# Designing a minibinder for an NAD(P)H-dependent oxidoreductase

The target is an NAD(P)H-dependent oxidoreductase from a Verrucomicrobiae bacterium.

Target sequence: MNQPKLIAFSGSTRAGSYNQAILNVVSNAAESAGATVDRVNLKDFPMPIFDQDLEASEGLPASVKALKERFAKADGFLIASPEYNSAFTPLMKNVIDWCSRAETEDEPSLSVYSGKSTLLIAASPGGLGGIRGLYALRSVFQNISVTVFPSMIAVGSAYQLVDESGTVTDEKWKGRLEKLATDYVDFAGRLKG

Starting binder: SDEPELSPKERSELVRFMLMFPGDFLDENGEPLKERIRQVLQNLGFSDSEEQIEEVMEQLRQQ

Modelled complex:
């Protein structure tokens, strides 16, 4: 069995996030299915809003270089992406943009994205669970050479499913998320080799 | 299925979402793609009954 190396993060760093809760379920299930999961909190990688003048004068921020190194080691991504205004968060897009930048002229284009895959999930208090944001994010990843796993779960009415400790308590949704994670690990493992 | 049905408001929201991505939900003639609609209903945790799928398809056709 080819055991994929996955990197997991939420597109929001707020405490008590529904997206972090479902990401924990998926990350745990992915490990149980044989993946290694590098769990990242994006607040540990502070970076300014992407700015080409800043890049030209100072190069990539140290946090971006560090995060790129973590992306480079992974075969794929586990991303829980909150929906902001029918799209992805500014944090998500900024990370994607900065990490798309080459550190040297010798770095291959899109080196930390090309040839990799991603699983996208979302949760929200709304009925559509953030699915609009997932499809928007899919378009971004598809255009930077990341294969997006076609099954994407969007958990609606999320206030009913997560307890005060941030644990997913609804067994039906938990089971769906676990199956999705297991299927993605199998997919990512096959893609690796 | 034991899953909840879409409310009329949720159905309108779902149709609006699908029209943002017509290549995923309509064929080359503009006809709704039943199995893609079924998949989305399942991924959202809603009923995928034939009646509900047809209601979504009909609302897509009216656009």
């Amino acid at each position: 069995m080819n055991q994929p190396k996955l990197i997991a993060f939420s597109g929001s760093t707020r405490a008590g996030s529904y997206n972090q809760a479902i990401l924990n379920v998926v990350s745990n299930a992915a490990e149980s299915a044989g993946a290694t999961v590098d769990r990242v909190n994006l607040k540990d990688f502070p970076m300014p809003i992407f700015d080409q003048d800043l890049e030209a004068s100072e190069g990539l921020p140290a946090s971006v270089k560090a995060l790129k190194e973590r992306f480079a080691k992974a075969d794929g991504f586990l991303i829980a992406s909150p929906e902001y205004n029918s799209a992805f968060t500014p944090l998500m897009k900024n990370v994607i943009d900065w990490c798309s930048r080459a550190e040297t002229e010798d770095e291959p284009s899109l080196s930390v994205y090309s040839g990799k895959s991603t699983l996208l999930i979302a949760a929200s208090p709304g009925g559509l669970g953030g699915i609009r944001g997932l499809y928007a994010l899919r378009s971004v990843f598809q255009n930077i050479s990341v294969t997006v796993f076609p099954s994407m779960i969007a958990v609606g009415s999320a206030y009913q499913l997560v307890d005060e400790s941030g644990t997913v308590t609804d067994e039906k949704w938990k089971g769906r998320l676990e199956k999705l994670a297991t299927d993605y690990v199998d997919f990512a493992g096959r893609l690796k080799g | 299925s034991d899953e909840p049905e879409l409310s009329p408001k949720e159905r309108s929201e779902l149709v609006r979402f699908m029209l943002m991505f017509p290549g995923d939900f309509l064929d080359e003639n503009g006809e709704p793609l039943k199995e893609r609609i079924r998949q989305v209903l399942q991924n959202l945790g809603f009923s995928d009954s034939e009646e509900q799928i047809e209601e979504v398809m009909e609302q897509l056709r009216q656009q």

Every structure and effect reported here comes from a computed model of the interface, not from measurement.

## Around the target's Leu128 and Tyr135

Q: Does V40A help or hurt predicted binding relative to the template, the best design so far?

A: It hurts. Val40, in the binder's second helix, lightly touches the target's Ile131 and Tyr135, while alanine reaches only Tyr135. Even this marginal contact seems to be worth its two extra methyl groups.

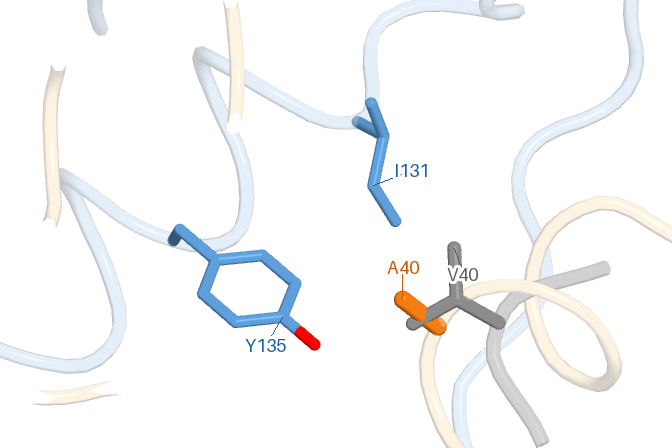
V40A beside the target's Ile131 and Tyr135, with the old side chain gray, the new one orange and target residues blue. Only one of the repeated predictions is pictured each time, with dashes for its possible hydrogen bonds; the text goes by what most predictions agree on, which may be fewer bonds.

Q: True or false: the L14K variant is predicted to outperform the template.

A: False, it falls far short. Leu14, in the binder's first helix, rests against the target's Leu128, and with lysine the model cannot place the binder reliably. A charged group is probably a poor partner for this hydrocarbon side chain.

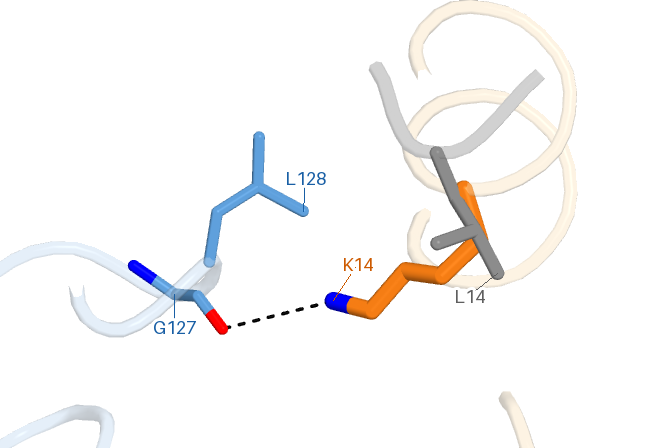
L14K near the target's Gly127 and Leu128.

Q: Would F17M with F21K hurt the binder's modelled grip?

A: Yes, severely. Phe17, in the binder's first helix, lies against the target's Ile131, Arg132 and Tyr135, and Phe21, in the following loop, also meets Tyr135. The variant has no dependable bound position. Losing both rings and adding a positive charge near the target's arginines could each contribute, but the effects cannot be separated.

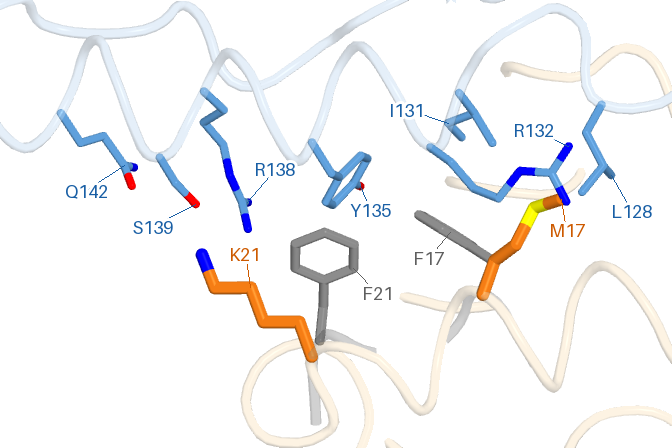
F17M and F21K, laid onto the earlier design's pose, near target residues including Ile131, Arg132, Tyr135 and Arg138.

Q: Does F21M on its own damage predicted binding?

A: It does; binding suffers. Methionine still lies against the target's Tyr135, so the contacts alone do not explain the loss. A flat, rigid ring may fit against tyrosine better than a flexible chain does.

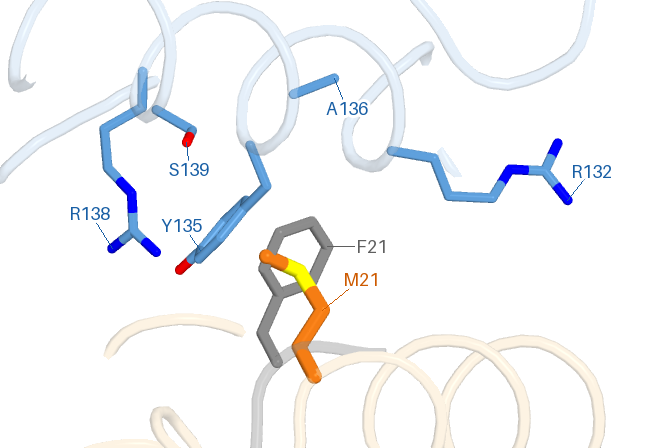
F21M with the target's Tyr135 and nearby Arg132, Ala136, Arg138 and Ser139.

Q: Do E3W and L14Y together render the binder less effective in the model?

A: Yes, less effective. In the template, Glu3 in the binder's N-terminal loop forms salt bridges with the target's Lys172 and Arg176, and Leu14 meets the target's Leu128. The variant's placement is uncertain. Tryptophan cannot form salt bridges, and tyrosine may be too bulky or polar beside Leu128, but neither is tested alone.

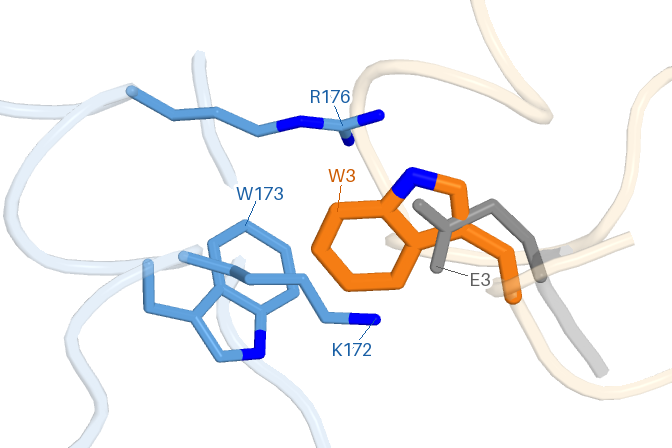
E3W near the target's Lys172, Trp173 and Arg176.

Q: Quick question: does F17Y with N43L improve predicted binding?

A: No, it is far worse, and the model settles on no trustworthy arrangement. Tyrosine adds a hydroxyl to the binder's ring at the target's Ile131, Arg132 and Tyr135. Asn43, in the binder's second helix, touches the target's Met152 and hydrogen bonds to its backbone, which a leucine side chain cannot do. Either substitution could be responsible.

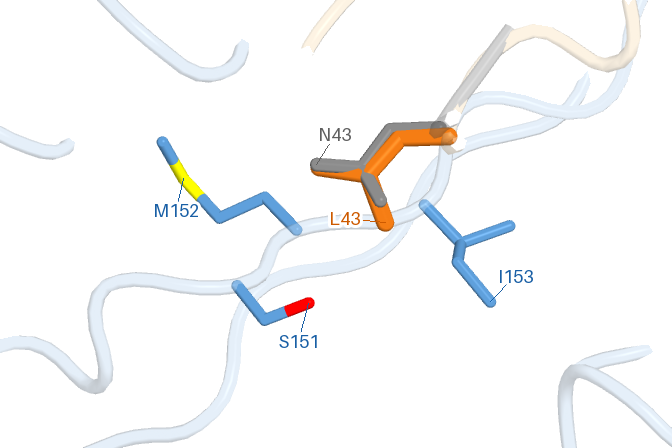
N43L, laid onto the earlier design's pose, near the target's Ser151, Met152 and Ile153.

## The target's loops at Gly127 and Met152

Q: Does the pair E10D and F46Y help or hurt predicted binding?

A: It helps. The binder's loop residue Phe46 only grazes the target's Gly127, whereas tyrosine hydrogen bonds to that glycine's backbone. In the first helix, Glu10 brushes Gly127, and aspartate brushes the target's Leu128 as well. Glycine leaves its backbone accessible, so the new bond is a plausible source of the gain, though neither substitution is isolated. Both enter the template.

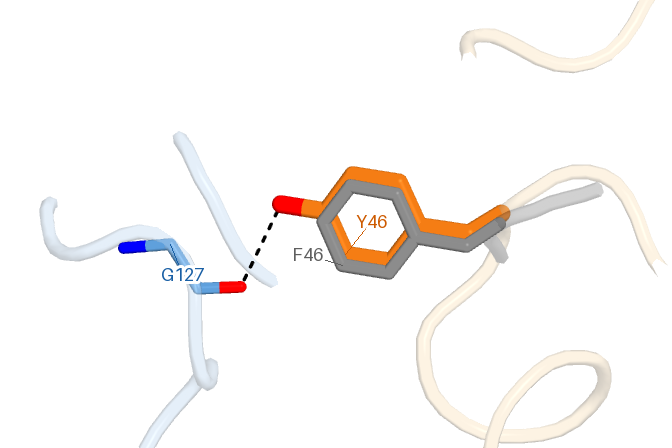
F46Y beside the target's Gly127.

Q: True or false: the model favors the L44I variant over this new template.

A: True, it does. Leu44, in the binder's second helix, contacts the target's Leu128, Ile131 and Ala154, and isoleucine keeps Leu128 and Ile131. No added contact explains the gain, though branching closer to the backbone may suit this nonpolar surface. L44I is carried forward.

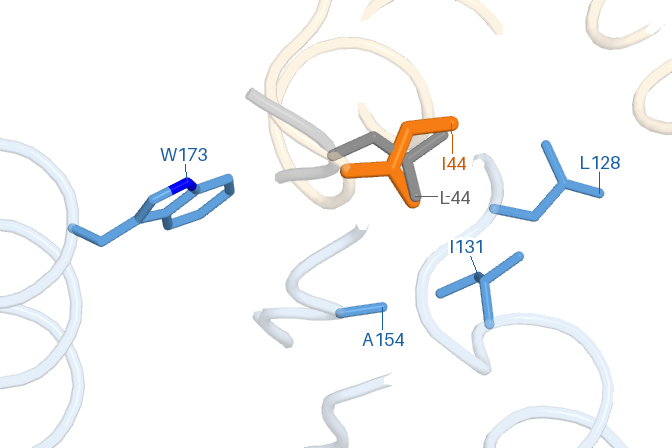
L44I among the target's Leu128, Ile131, Ala154 and Trp173.

Q: Would E13A weaken the binder's predicted hold on the target?

A: No, it should hold steady. Glu13, in the binder's first helix, has only glancing contact with the target's Leu128 and Arg132. Alanine sits more snugly against Leu128 but loses Arg132, perhaps an even trade. The template keeps glutamate.

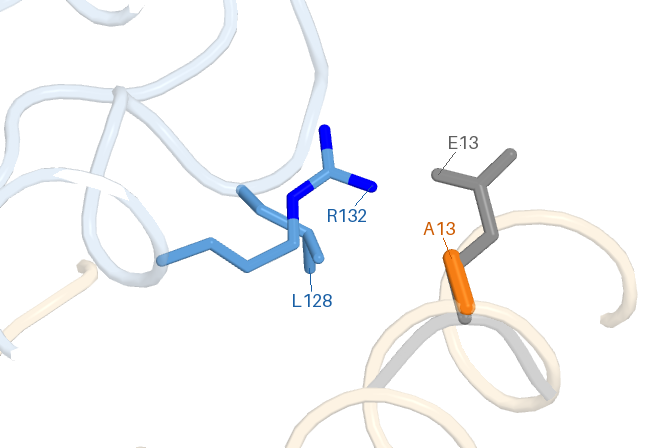
E13A near the target's Leu128 and Arg132.

Q: Is computed binding damaged by Q39E with N43K?

A: It isn't; binding is about the same. In the binder's second helix, Gln39 skims the target's Pro150, while glutamate makes no lasting contact. Asn43 in this template touches the target's Met152 and shares a backbone-to-backbone hydrogen bond with Ala154. Lysine retains both, reaches Ile131, and hydrogen bonds to Tyr135 and the backbone of Pro150. These additions bring no net gain, so neither substitution is kept.

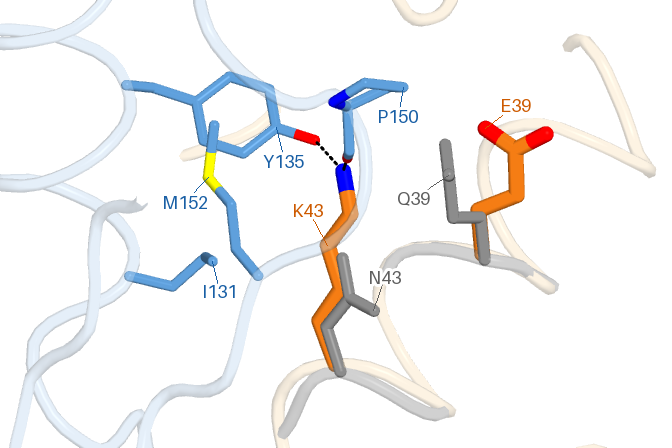
N43K and Q39E near the target's Ile131, Tyr135, Pro150 and Met152.

## The target's Arg138, Arg176 and the surface between

Q: Is the D24N variant expected to be less effective than the template?

A: Yes, far less effective. Asp24, in the loop after the binder's first helix, forms a salt bridge with the target's Arg138. Asparagine is nearly the same size and still hydrogen bonds to that arginine, but it is neutral. The comparison suggests that the negative charge itself matters here.

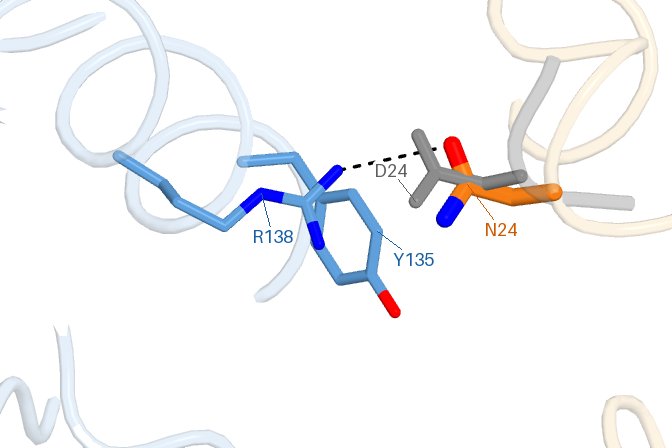
D24N beside the target's Tyr135 and Arg138.

Q: Does E3R make the modelled binder bind better?

A: No, binding stays about the same. The binder gives up Glu3's salt bridges to the target's Lys172 and Arg176 and puts a positive charge near Arg176. The contacts would suggest a loss, but a flexible, exposed chain end may make these pairings worth little. Glu3 stays.

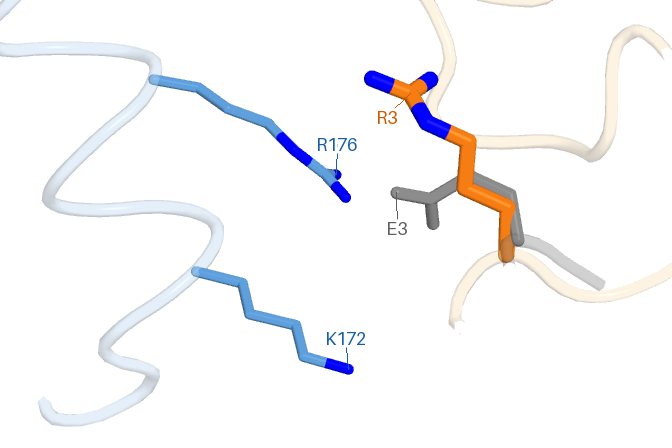
E3R near the target's Lys172 and Arg176.

Q: Do D24W and F25Y together help or hurt predicted binding?

A: They hurt greatly, leaving the binder's position unresolved. Tryptophan removes the charge that pairs with the target's Arg138, and tyrosine adds a hydroxyl to the binder's loop residue Phe25, which lies against the target's Tyr135. Given D24N, the lost charge might be enough, so this says little about F25Y.

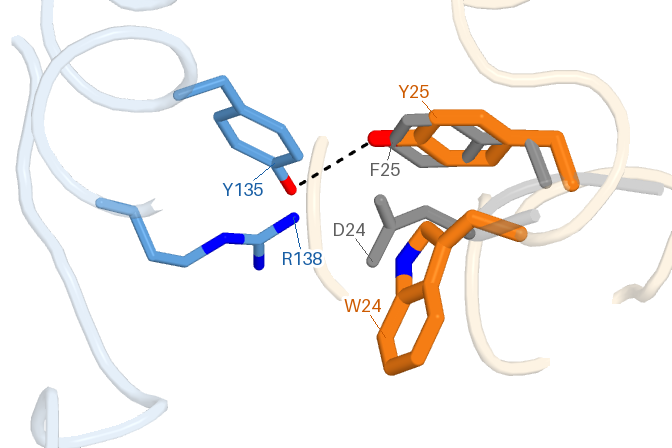
D24W and F25Y near the target's Tyr135 and Arg138.

Q: True or false: combining F25Y with V40A should beat the template in the model.

A: False, it does much worse. The binder's Phe25 and, more lightly, Val40 both touch the target's Tyr135, and the variant yields no reliable complex. V40A alone cost less on the starting design, which hints that the added hydroxyl is also unwelcome. The templates differ, however, and F25Y is never tried alone.

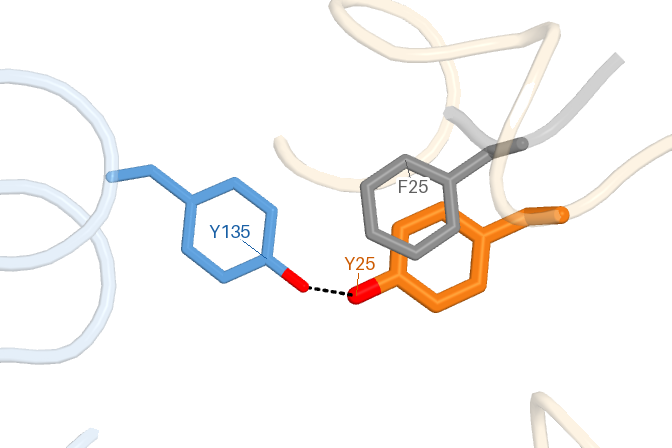
F25Y beside the target's Tyr135.

Q: Would N43Q loosen the binder's computed grip?

A: No, it should stay much as it is. Glutamine preserves the contact with the target's Met152 and the backbone bond to Ala154, while reaching Ile131 and hydrogen bonding to Pro150's backbone. As with lysine, longer reach brings no advantage, possibly because fixing a flexible side chain in place has a cost. Asn43 remains.

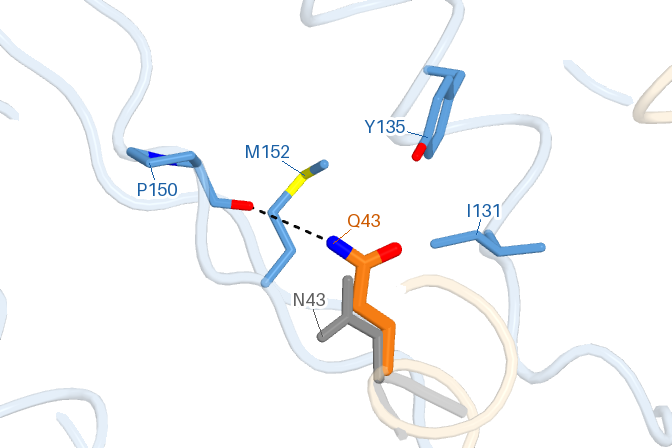
N43Q among the target's Ile131, Tyr135, Pro150 and Met152.

Q: Does E3D damage predicted binding?

A: It doesn't; binding improves. The shorter aspartate keeps the salt bridge to the target's Arg176 but loses the one to Lys172. The contacts do not explain the gain, and since arginine is tolerated here, charge alone cannot either. E3D joins the template.

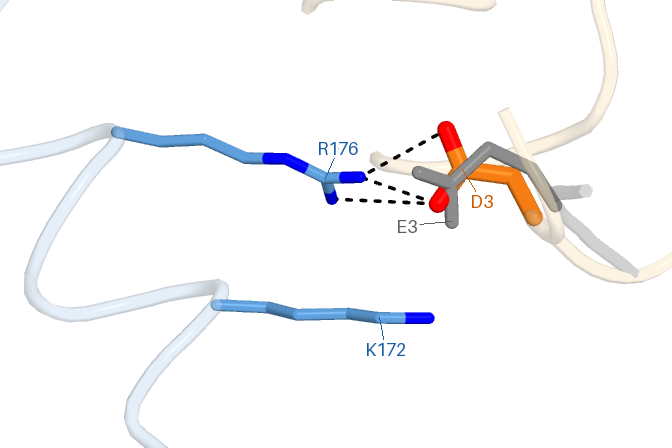
E3D near the target's Lys172 and Arg176.

Q: Does P22A with D24V leave the binder less effective in the model?

A: Yes, less effective. Binder loop position 22 has no persistent target contact as proline or alanine. Valine at 24 exchanges the salt bridge for faint contact with the target's Tyr135 and Arg138, while the binder's Val40 settles more firmly against Tyr135. The lost charge is the likely cause, in keeping with D24N, although removing proline could also alter the loop.

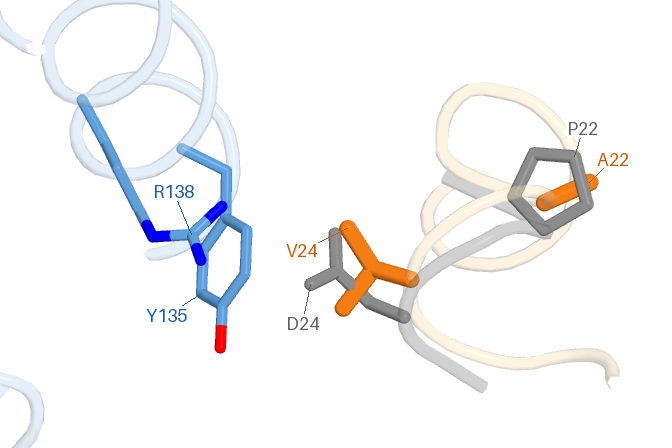
D24V and P22A near the target's Tyr135 and Arg138.

Q: Is predicted binding any better with N43Q and Q62K?

A: No, it stays about the same. Glutamine at binder position 43 again adds a hydrogen bond to the backbone of the target's Pro150 while keeping Met152 and Ala154, and the binder's Ile44 gains contact with the target's Leu128. Position 62, in the third helix, makes no sustained target contact before or after. Neither substitution is adopted.

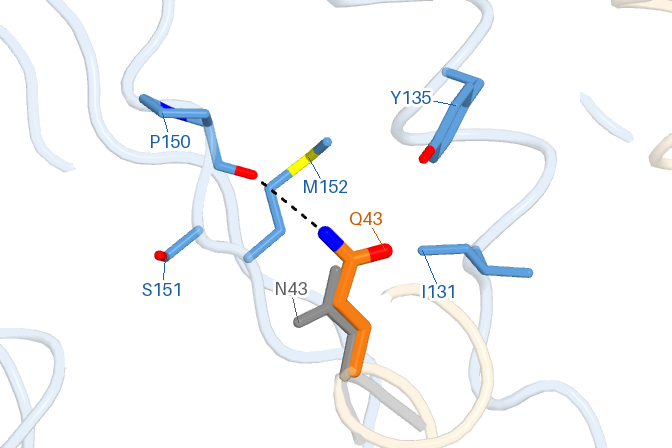
N43Q with the target's Ile131, Tyr135, Pro150, Ser151 and Met152.

## The interface as a whole

The best design carries E3D, E10D, L44I and F46Y. It is predicted to bind far better than the starting design, and its interface is modelled with confidence.

Final binder: SDDPELSPKDRSELVRFMLMFPGDFLDENGEPLKERIRQVLQNIGYSDSEEQIEEVMEQLRQQ

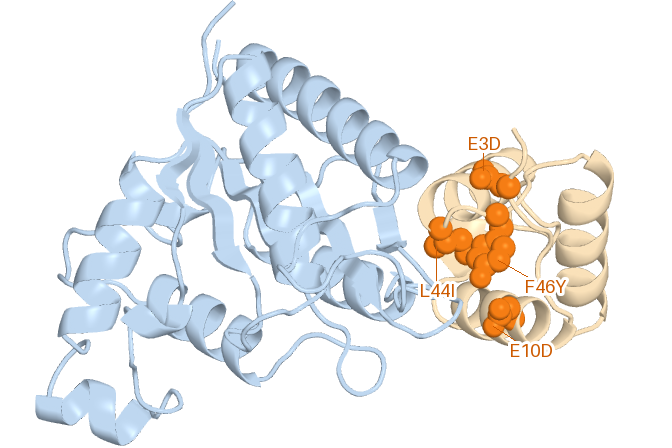
The final complex, with the target pale blue, the binder pale orange and side chains that differ from the start as orange spheres.

The predictions favor a nonpolar center. On the binder, that means leucine at 14 against the target's Leu128, isoleucine at 44 against Ile131, and phenylalanines at 17, 21 and 25 around Tyr135, supported by valine at 40. Only the pairs tested support the choices at 17 and 25.

Around that center, they favor an aspartate at binder position 24 to pair with the target's Arg138, and a tyrosine at 46 that can bond to Gly127's backbone, tested together with aspartate at 10. Aspartate does best of the residues tried at 3, near the target's Arg176, though a negative charge there appears dispensable. Position 43, beside the target's Met152, accepts asparagine or glutamine, and also lysine when paired with Q39E. Position 13 tolerates alanine.

The predictions argue against putting lysine at binder position 14, shrinking Val40, replacing the rings around the target's Tyr135, or neutralizing Asp24. They also caution against judging a substitution by added contacts alone: N43Q gains contacts without benefit, while L44I and E3D each lose a partner and improve predicted binding.